The target was a ferritin-like diiron domain-containing protein from bacteria.

Target sequence: MNTPNDQAEQHIGETKGLPNHAHDLVHDLGSRLDALWRYDQYIANADQAGVPDSKQFWQELKTQETKNIDRLKELIRQRVKDGSF

Starting minibinder: SDDEEQLEKEFEDLFNFFIEAIKIAKSNGRSKERLQILAAAFADTFTSDFFGEFFKKDEDKEFIMEKLEDVIN

The predicted pose of the binder on its target:
Amino acid sequence: MNTPNDQAEQHIGETKGLPNHAHDLVHDLGSRLDALWRYDQYIANADQAGVPDSKQFWQELKTQETKNIDRLKELIRQRVKDGSF
Amino acid sequence: SDDEEQLEKEFEDLFNFFIEAIKIAKSNGRSKERLQILAAAFADTFTSDFFGEFFKKDEDKEFIMEKLEDVIN
């Protein structure tokens, strides 16, 4: 840390101004959206290669990740409602 | 194309979700400073690879931040 005392005090229990638990939710949402984009690419590649078992695997992951994202959004909504942000 | 249409829908859905969250926080009396911190974290989400075709970097993030801040004010 370039300014340890200042950075540590501002970031104790916080990341980018959010409590750590709240930052984790928003950061993970972004990561999972990136994963959905990659699964679409992987599905298309498996389809083009004619490997339906690989294609199905990525489709199953995409389905689960869509559910994960919906749950993350609900957790963010709840934390905003209860003032944790 | 279908891919571009789907990407636009996913962008709009996420943007509307963030607007909803900011409005809830505002109605709960969060300070303008806290709302701006929240909006910045939400704007960071759009710098992902998923939205890379819509966003070229800090300039696009700044545009998103401006739109989220309209709700704060």

All structures were computed, and the effect of each swap was inferred from those predictions rather than measured.

## Candidate 1: Q6K

With Q6K, in the binder's first helix, predicted binding was unchanged. The glutamine had no lasting contact with the target. Lysine lay against target W37 and formed a salt bridge with D40, but it also came near the target's positively charged K62. Attraction and repulsion may have cancelled, and the starting design remained the running best.

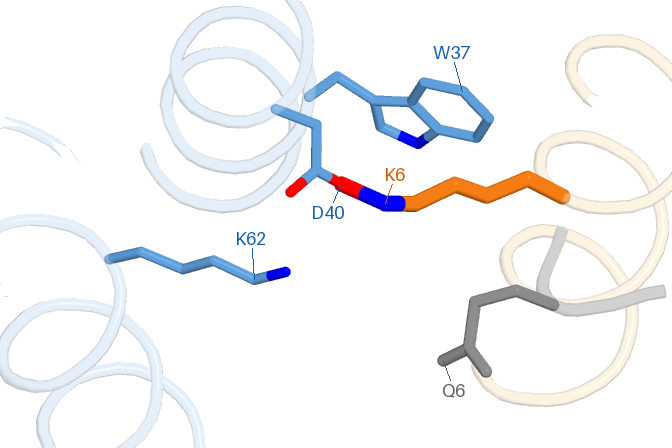
Q6K beside target W37, D40 and K62, with the old side chain in gray, the new one in orange and target residues in blue. Each close-up shows one of several predicted models, with close polar atoms joined by dashes; only those that persist from model to model count as bonds in the text.

## Candidate 2: E20F

Predicted affinity fell sharply with E20F. The glutamate, in the binder's first helix, had formed a salt bridge with target R77, which phenylalanine cannot do. The variant could not be placed reliably on the target, so its contacts were unknown, but losing a polar partner for the arginine was a plausible cause. The swap was dropped.

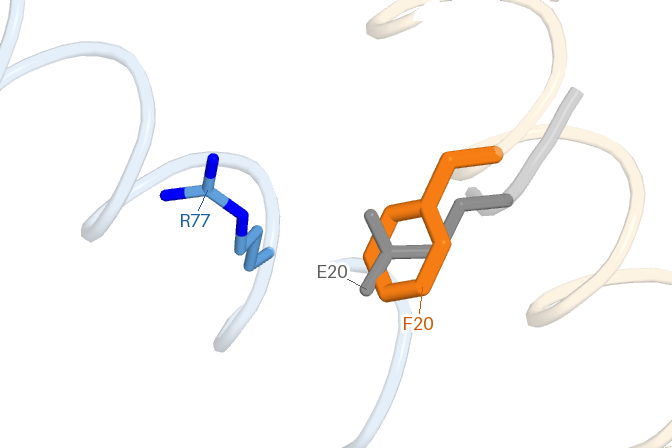
E20F shown with target R77.

## Candidate 3: E20Q/A21K

E20Q/A21K was predicted to weaken binding severely and was discarded. Again, no dependable bound arrangement emerged. Glutamine removed the charge that had paired with target R77, while lysine replaced a small alanine that had just grazed target V80. A long, positive side chain might fit poorly between that valine and arginine, although the two swaps were not separated here.

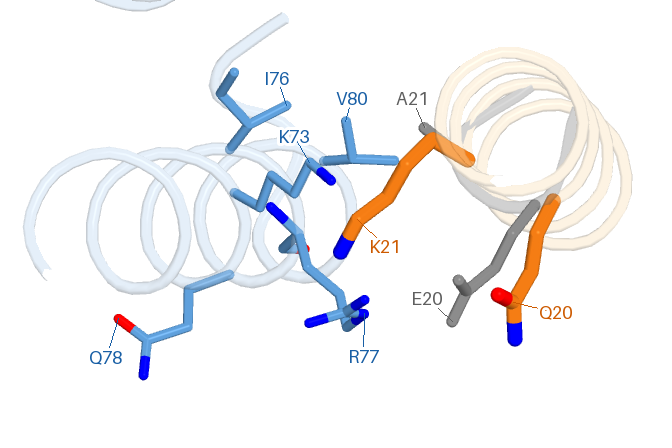
E20Q/A21K laid onto the earlier design's pose, with target K73, I76, R77, Q78 and V80.

## Candidate 4: D3R/R30Y

Predicted binding improved with D3R/R30Y, which became the running best. Near the start of the binder's first helix, an aspartate without steady contacts gave way to an arginine resting on target W37. In the loop after that helix, tyrosine kept the old arginine's hydrogen bond to the backbone of target F85, added one to the backbone of G83, and lay against both residues.

Tyrosine offers a flat ring and a hydroxyl, which probably suited this exposed end of the target chain. Binder I24 and A25 also gained contact with target R77 and V80, respectively. Neither swap could be credited alone.

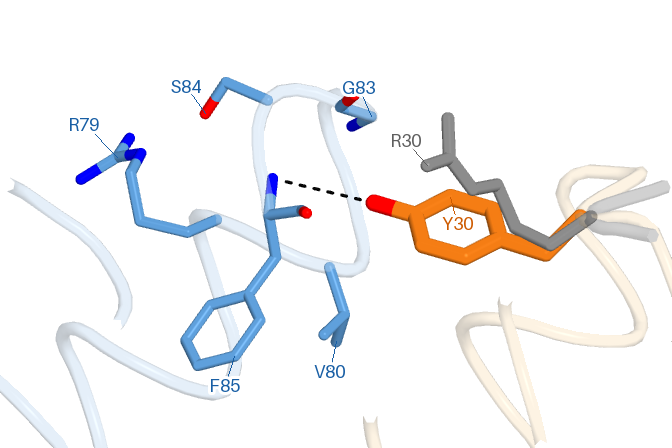
R30Y with target R79, V80, G83, S84 and F85.

## Candidate 5: A21I

A21I raised predicted affinity and was carried forward. Where alanine in the binder's first helix had only brushed target V80, isoleucine nestled against I76, R77 and V80. The larger hydrocarbon probably filled unused space between the two aliphatic residues and the arginine's nonpolar stem.

Nearby contacts shifted too. Binder F17 replaced F18 against target L29, binder E20 settled against target R77, and the new contacts of binder I24 and A25 disappeared. Farther along, binder Q6 reached target W37.

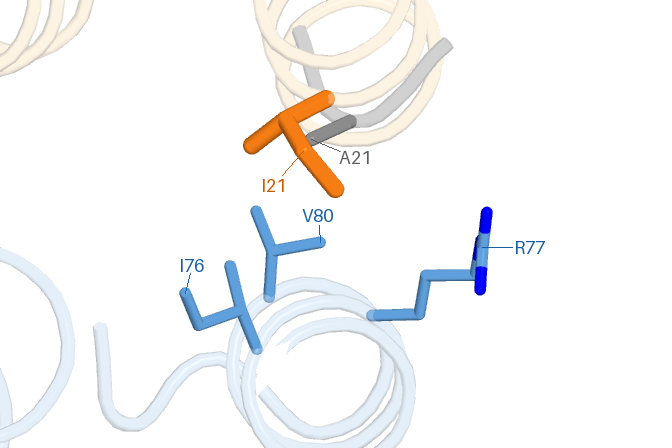
A21I among target I76, R77 and V80.

## Candidate 6: I21L

The swap I21L was predicted to be harmless, though it offered no gain. Leucine stayed against target I76 and R77 but lost V80, while binder N28 picked up target K81. The site appeared to need nonpolar bulk more than a particular branching pattern. The running best kept isoleucine.

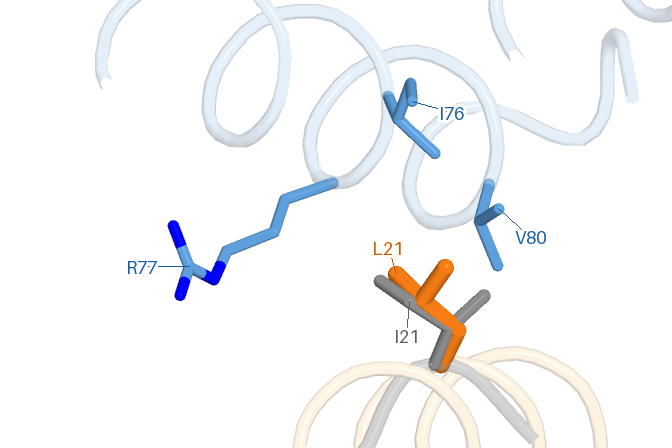
I21L with target I76, R77 and V80.

## Candidate 7: A41L/D49T

The predicted effect of A41L/D49T was positive, and both swaps joined the running best. In the binder's second helix, alanine had reached only target L18, whereas leucine extended to H23 and V26 as well. In the following loop, an aspartate with no stable contact in the previous design became a threonine lying against target G30 and D34.

Leucine plausibly filled a nonpolar gap, and threonine removed a negative charge near an acidic target residue, but their shares were unresolved. Binder R3 also gained a salt bridge to target D40, while binder D44 lost its bridge to target K16.

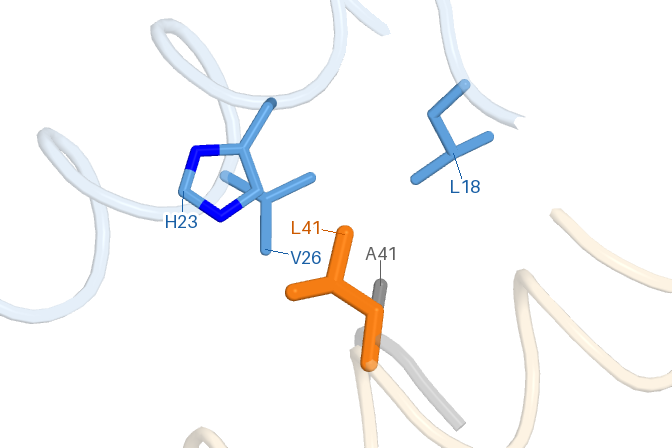
A41L beside target L18, H23 and V26.

## Candidate 8: F50M

F50M left predicted affinity about where it was and was not adopted. In the binder's third helix, methionine covered target L33, D34 and W37 just as phenylalanine had, and the backbone hydrogen bond to D34 survived. A flexible nonpolar chain apparently served as well as a ring. A new salt bridge between binder D13 and target K73 brought no evident benefit.

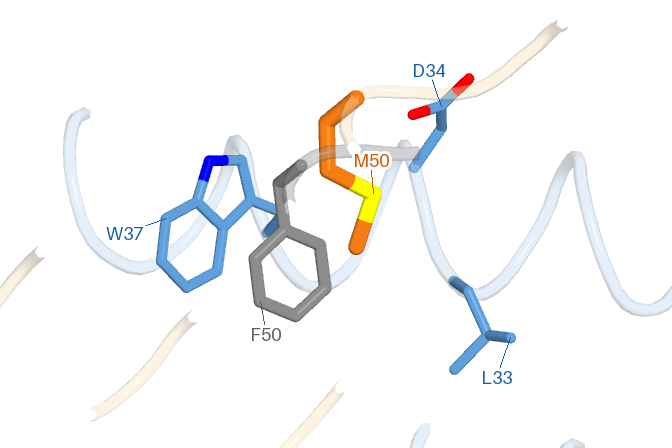
F50M against target L33, D34 and W37.

## Candidate 9: L14T/N28E

L14T/N28E, both in the binder's first helix, was predicted to be harmful and was set aside. Leucine had sat firmly against target L33, which the shorter, more polar threonine scarcely reached. Glutamate touched target K81 as asparagine had, without forming a salt bridge.

The thinner nonpolar contact was a plausible cause, though it was not isolated. Despite new backbone hydrogen bonds elsewhere, binder R3 lost its bridge to target D40, and binder I21 left target V80.

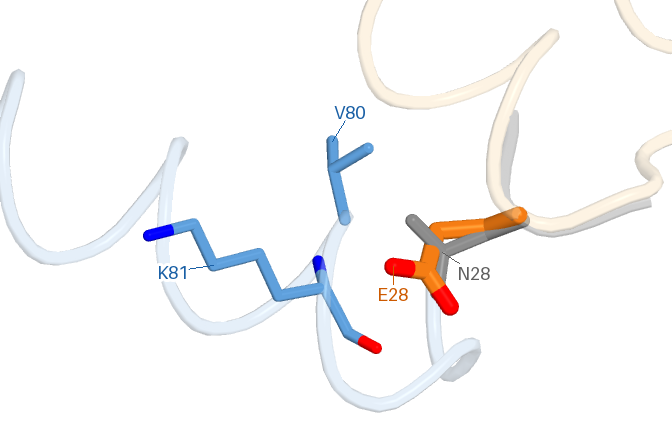
N28E next to target V80 and K81.

## Candidate 10: Y30H/F50N

Predicted binding was reduced by Y30H/F50N, so the running best stood. In the binder's loop, histidine only skimmed target V80, G83 and F85, which tyrosine had covered, and the hydrogen bond to the F85 backbone vanished. Asparagine at binder position 50 added a hydrogen bond to target D34 and stayed against W37, but it no longer reached L33. The bridge from binder R3 to target D40 also went. Both side chains had shrunk, and either loss of coverage could have mattered.

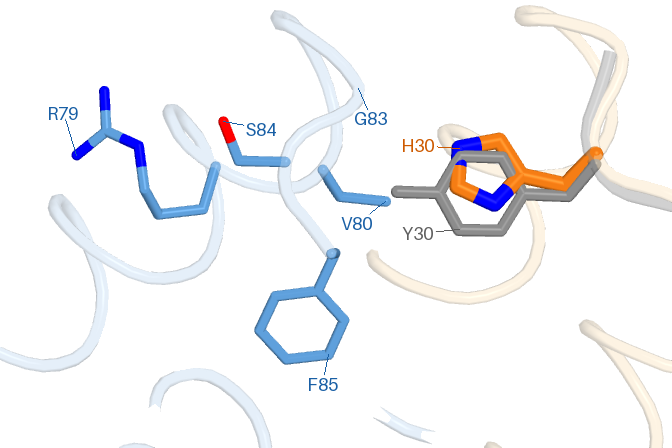
Y30H with target R79, V80, G83, S84 and F85.

## Candidate 11: E20D/I21A

With E20D/I21A, predicted affinity fell, and neither swap was kept. Aspartate preserved the negative charge but, being one carbon shorter, held no steady contact with target R77. Alanine gave up the isoleucine's hold on target I76 and R77 and was left at the fringe of V80. Since this reversed a swap already predicted to help, it probably contributed, and the cost of aspartate alone remained uncertain.

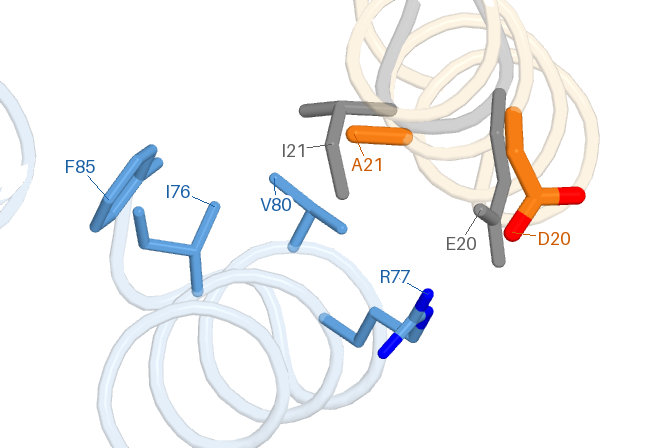
E20D/I21A with target I76, R77, V80 and F85.

## Candidate 12: F17E/T49N

F17E/T49N had a strongly negative predicted effect and was rejected. The phenylalanine in the binder's first helix had spanned target L29, K73, I76 and R77. Glutamate retained only K73, with which it formed a salt bridge. In the binder's loop, asparagine kept target G30 but lost D34.

The more extensive loss was at position 17, suggesting that an ion pair could not replace a ring bedded among hydrocarbon groups. The asparagine may also have played a part.

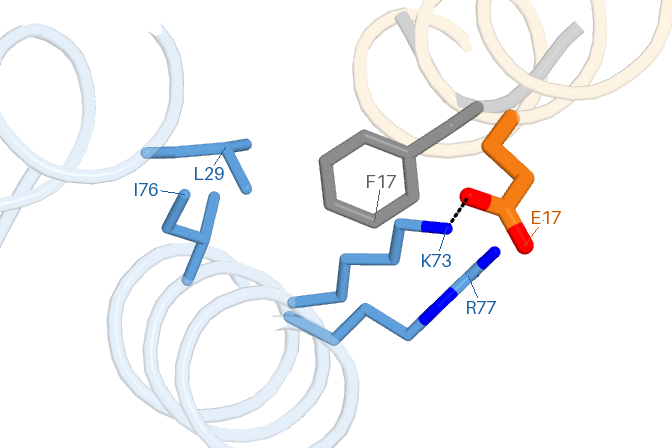
F17E among target L29, K73, I76 and R77.

## Candidate 13: F50H

Predicted binding held steady with F50H, and the running best retained phenylalanine. Histidine still lay against target L33 and W37 and kept the backbone hydrogen bond to D34, trading close packing with that aspartate for another hydrogen bond. Like methionine, and unlike asparagine, it reached L33, so reach may have mattered more here than strict hydrophobicity.

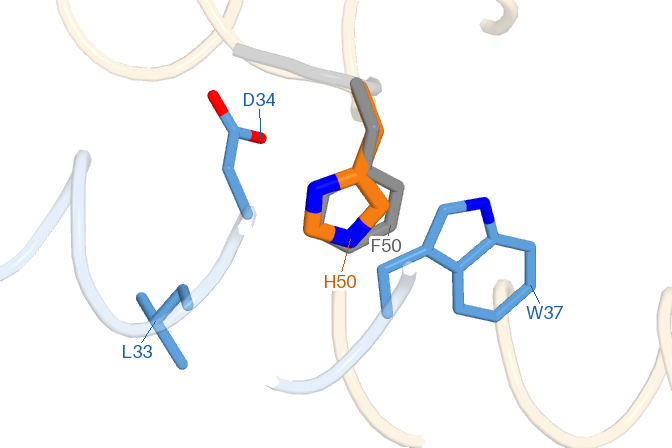
F50H beside target L33, D34 and W37.

## Candidate 14: K67R

The predicted effect of K67R was neutral. Neither side chain, in the binder's fourth helix, made a persistent contact with the target. Exchanging one positive residue for another away from the interface gave little reason for a change, and the swap was not retained.

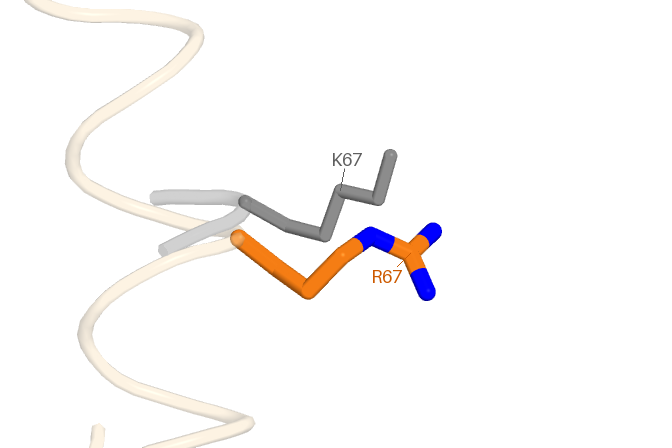
K67R, with no target residue close enough to be drawn.

## Candidate 15: I24L

I24L was predicted neither to strengthen nor to weaken binding. In the binder's first helix, leucine kept the isoleucine's contacts with target V80 and K81 and added R77. However, binder I21 lost target V80 and binder N28 lost target K81. Contact seemed to have been redistributed among neighbors, and the running best stayed as it was.

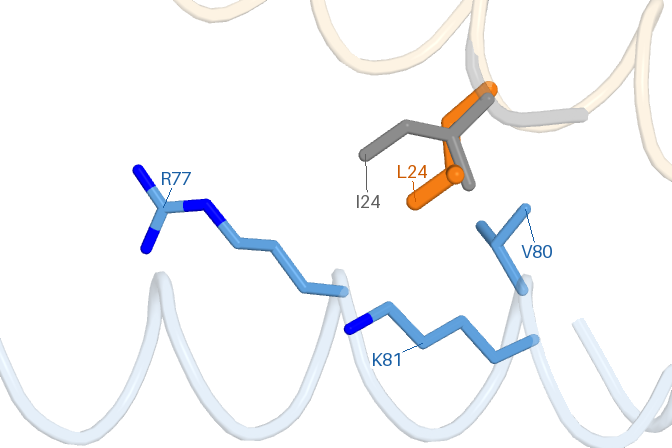
I24L with target R77, V80 and K81.

## Candidate 16: R3Q/L14M

R3Q/L14M lowered predicted affinity and was not carried forward. Glutamine lost the arginine's salt bridge to target D40 and made only glancing contact with W37. Methionine kept the leucine's partner, target L33, and extended to L29 and K73, yet binder I21 and Y30 both slipped off target V80, and binder Q6 left target W37. The missing arginine, or a shift caused by the longer methionine, could have explained the decline.

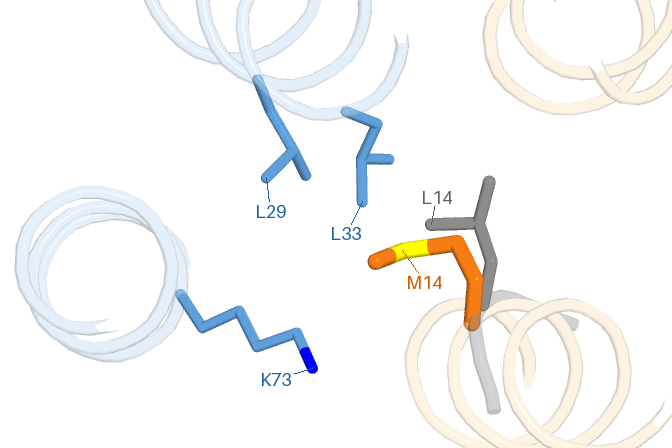
L14M near target L29, L33 and K73.

## Candidate 17: E20Q/I21L

E20Q/I21L made no appreciable difference to predicted binding and was not adopted. Glutamine replaced the salt bridge to target R77 with a hydrogen bond, and leucine again contacted target I76 and R77 without V80.

Binder position 20 therefore seemed able to do without a charge, provided a polar group still reached the arginine. This also pointed to A21K as the likelier source of the steep predicted loss with E20Q/A21K, although the surrounding design had changed since then.

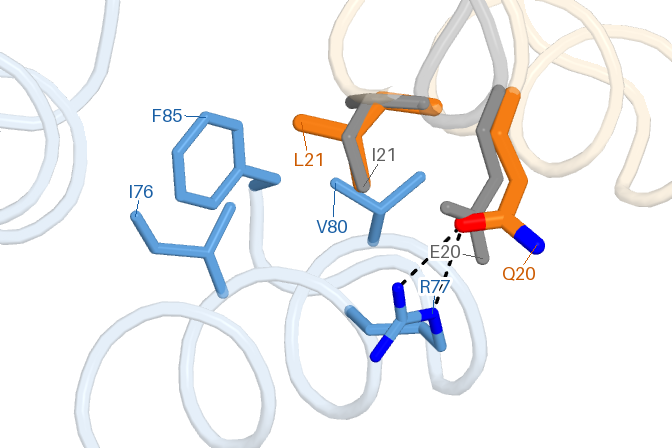
E20Q/I21L with target I76, R77, V80 and F85.

## Candidate 18: L7M/F42K

Predicted affinity dropped steeply with L7M/F42K, and the pair was discarded. Methionine in the binder's first helix preserved the leucine's contact with target W37. In the second helix, phenylalanine had rested against target V26, whereas lysine found no stable partner. Binder R3 also lost its bridge to target D40, and binder I21 lost target V80. Putting a charge in place of a ring at a nonpolar site was the likelier cause, though it was not tested alone.

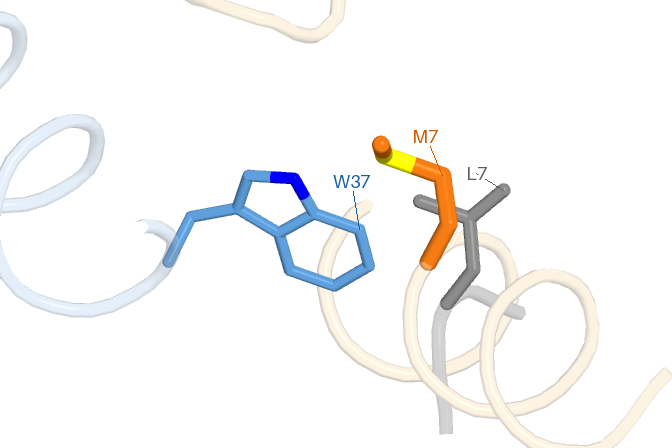
L7M beside target W37.

## What the predictions favored

The best design overall was candidate 7, which carried D3R/A21I/R30Y/A41L/D49T. Its predicted binding was much stronger than that of the starting design, and its interface was modelled with confidence.

Final sequence: SDREEQLEKEFEDLFNFFIEIIKIAKSNGYSKERLQILAALFADTFTSTFFGEFFKKDEDKEFIMEKLEDVIN

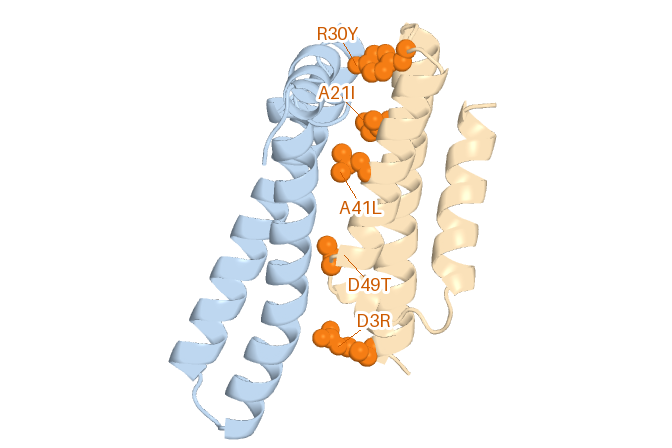
The whole final complex, with the target in pale blue, the binder in pale orange and side chains that differ from the start as orange spheres.

The predictions favored broad nonpolar coverage of the target's helices. Binder F17 and a branched aliphatic residue at position 21, either isoleucine or leucine, covered target I76 and R77, with the same choice at position 24 beside target V80 and K81. Binder L14 met target L33, while binder L41 and F42 covered the patch around target V26. At binder position 50, phenylalanine, methionine and histidine all served to span target L33 and W37.

Around this core, the favored binder residues were glutamate or glutamine at position 20 for target R77, arginine at 3 for target W37 and D40, tyrosine at 30 for target G83 and F85, and uncharged threonine at 49 beside target D34. Support for those at 3, 30, 41 and 49 came from paired swaps.

The predictions argued against phenylalanine at binder position 20. They also disfavored charges at 17, 21 and 42 and smaller side chains at 14, 21 and 30, although these appeared mostly in pairs of swaps. New salt bridges alone were no sign of better predicted binding, especially where nonpolar contact was given up to make them.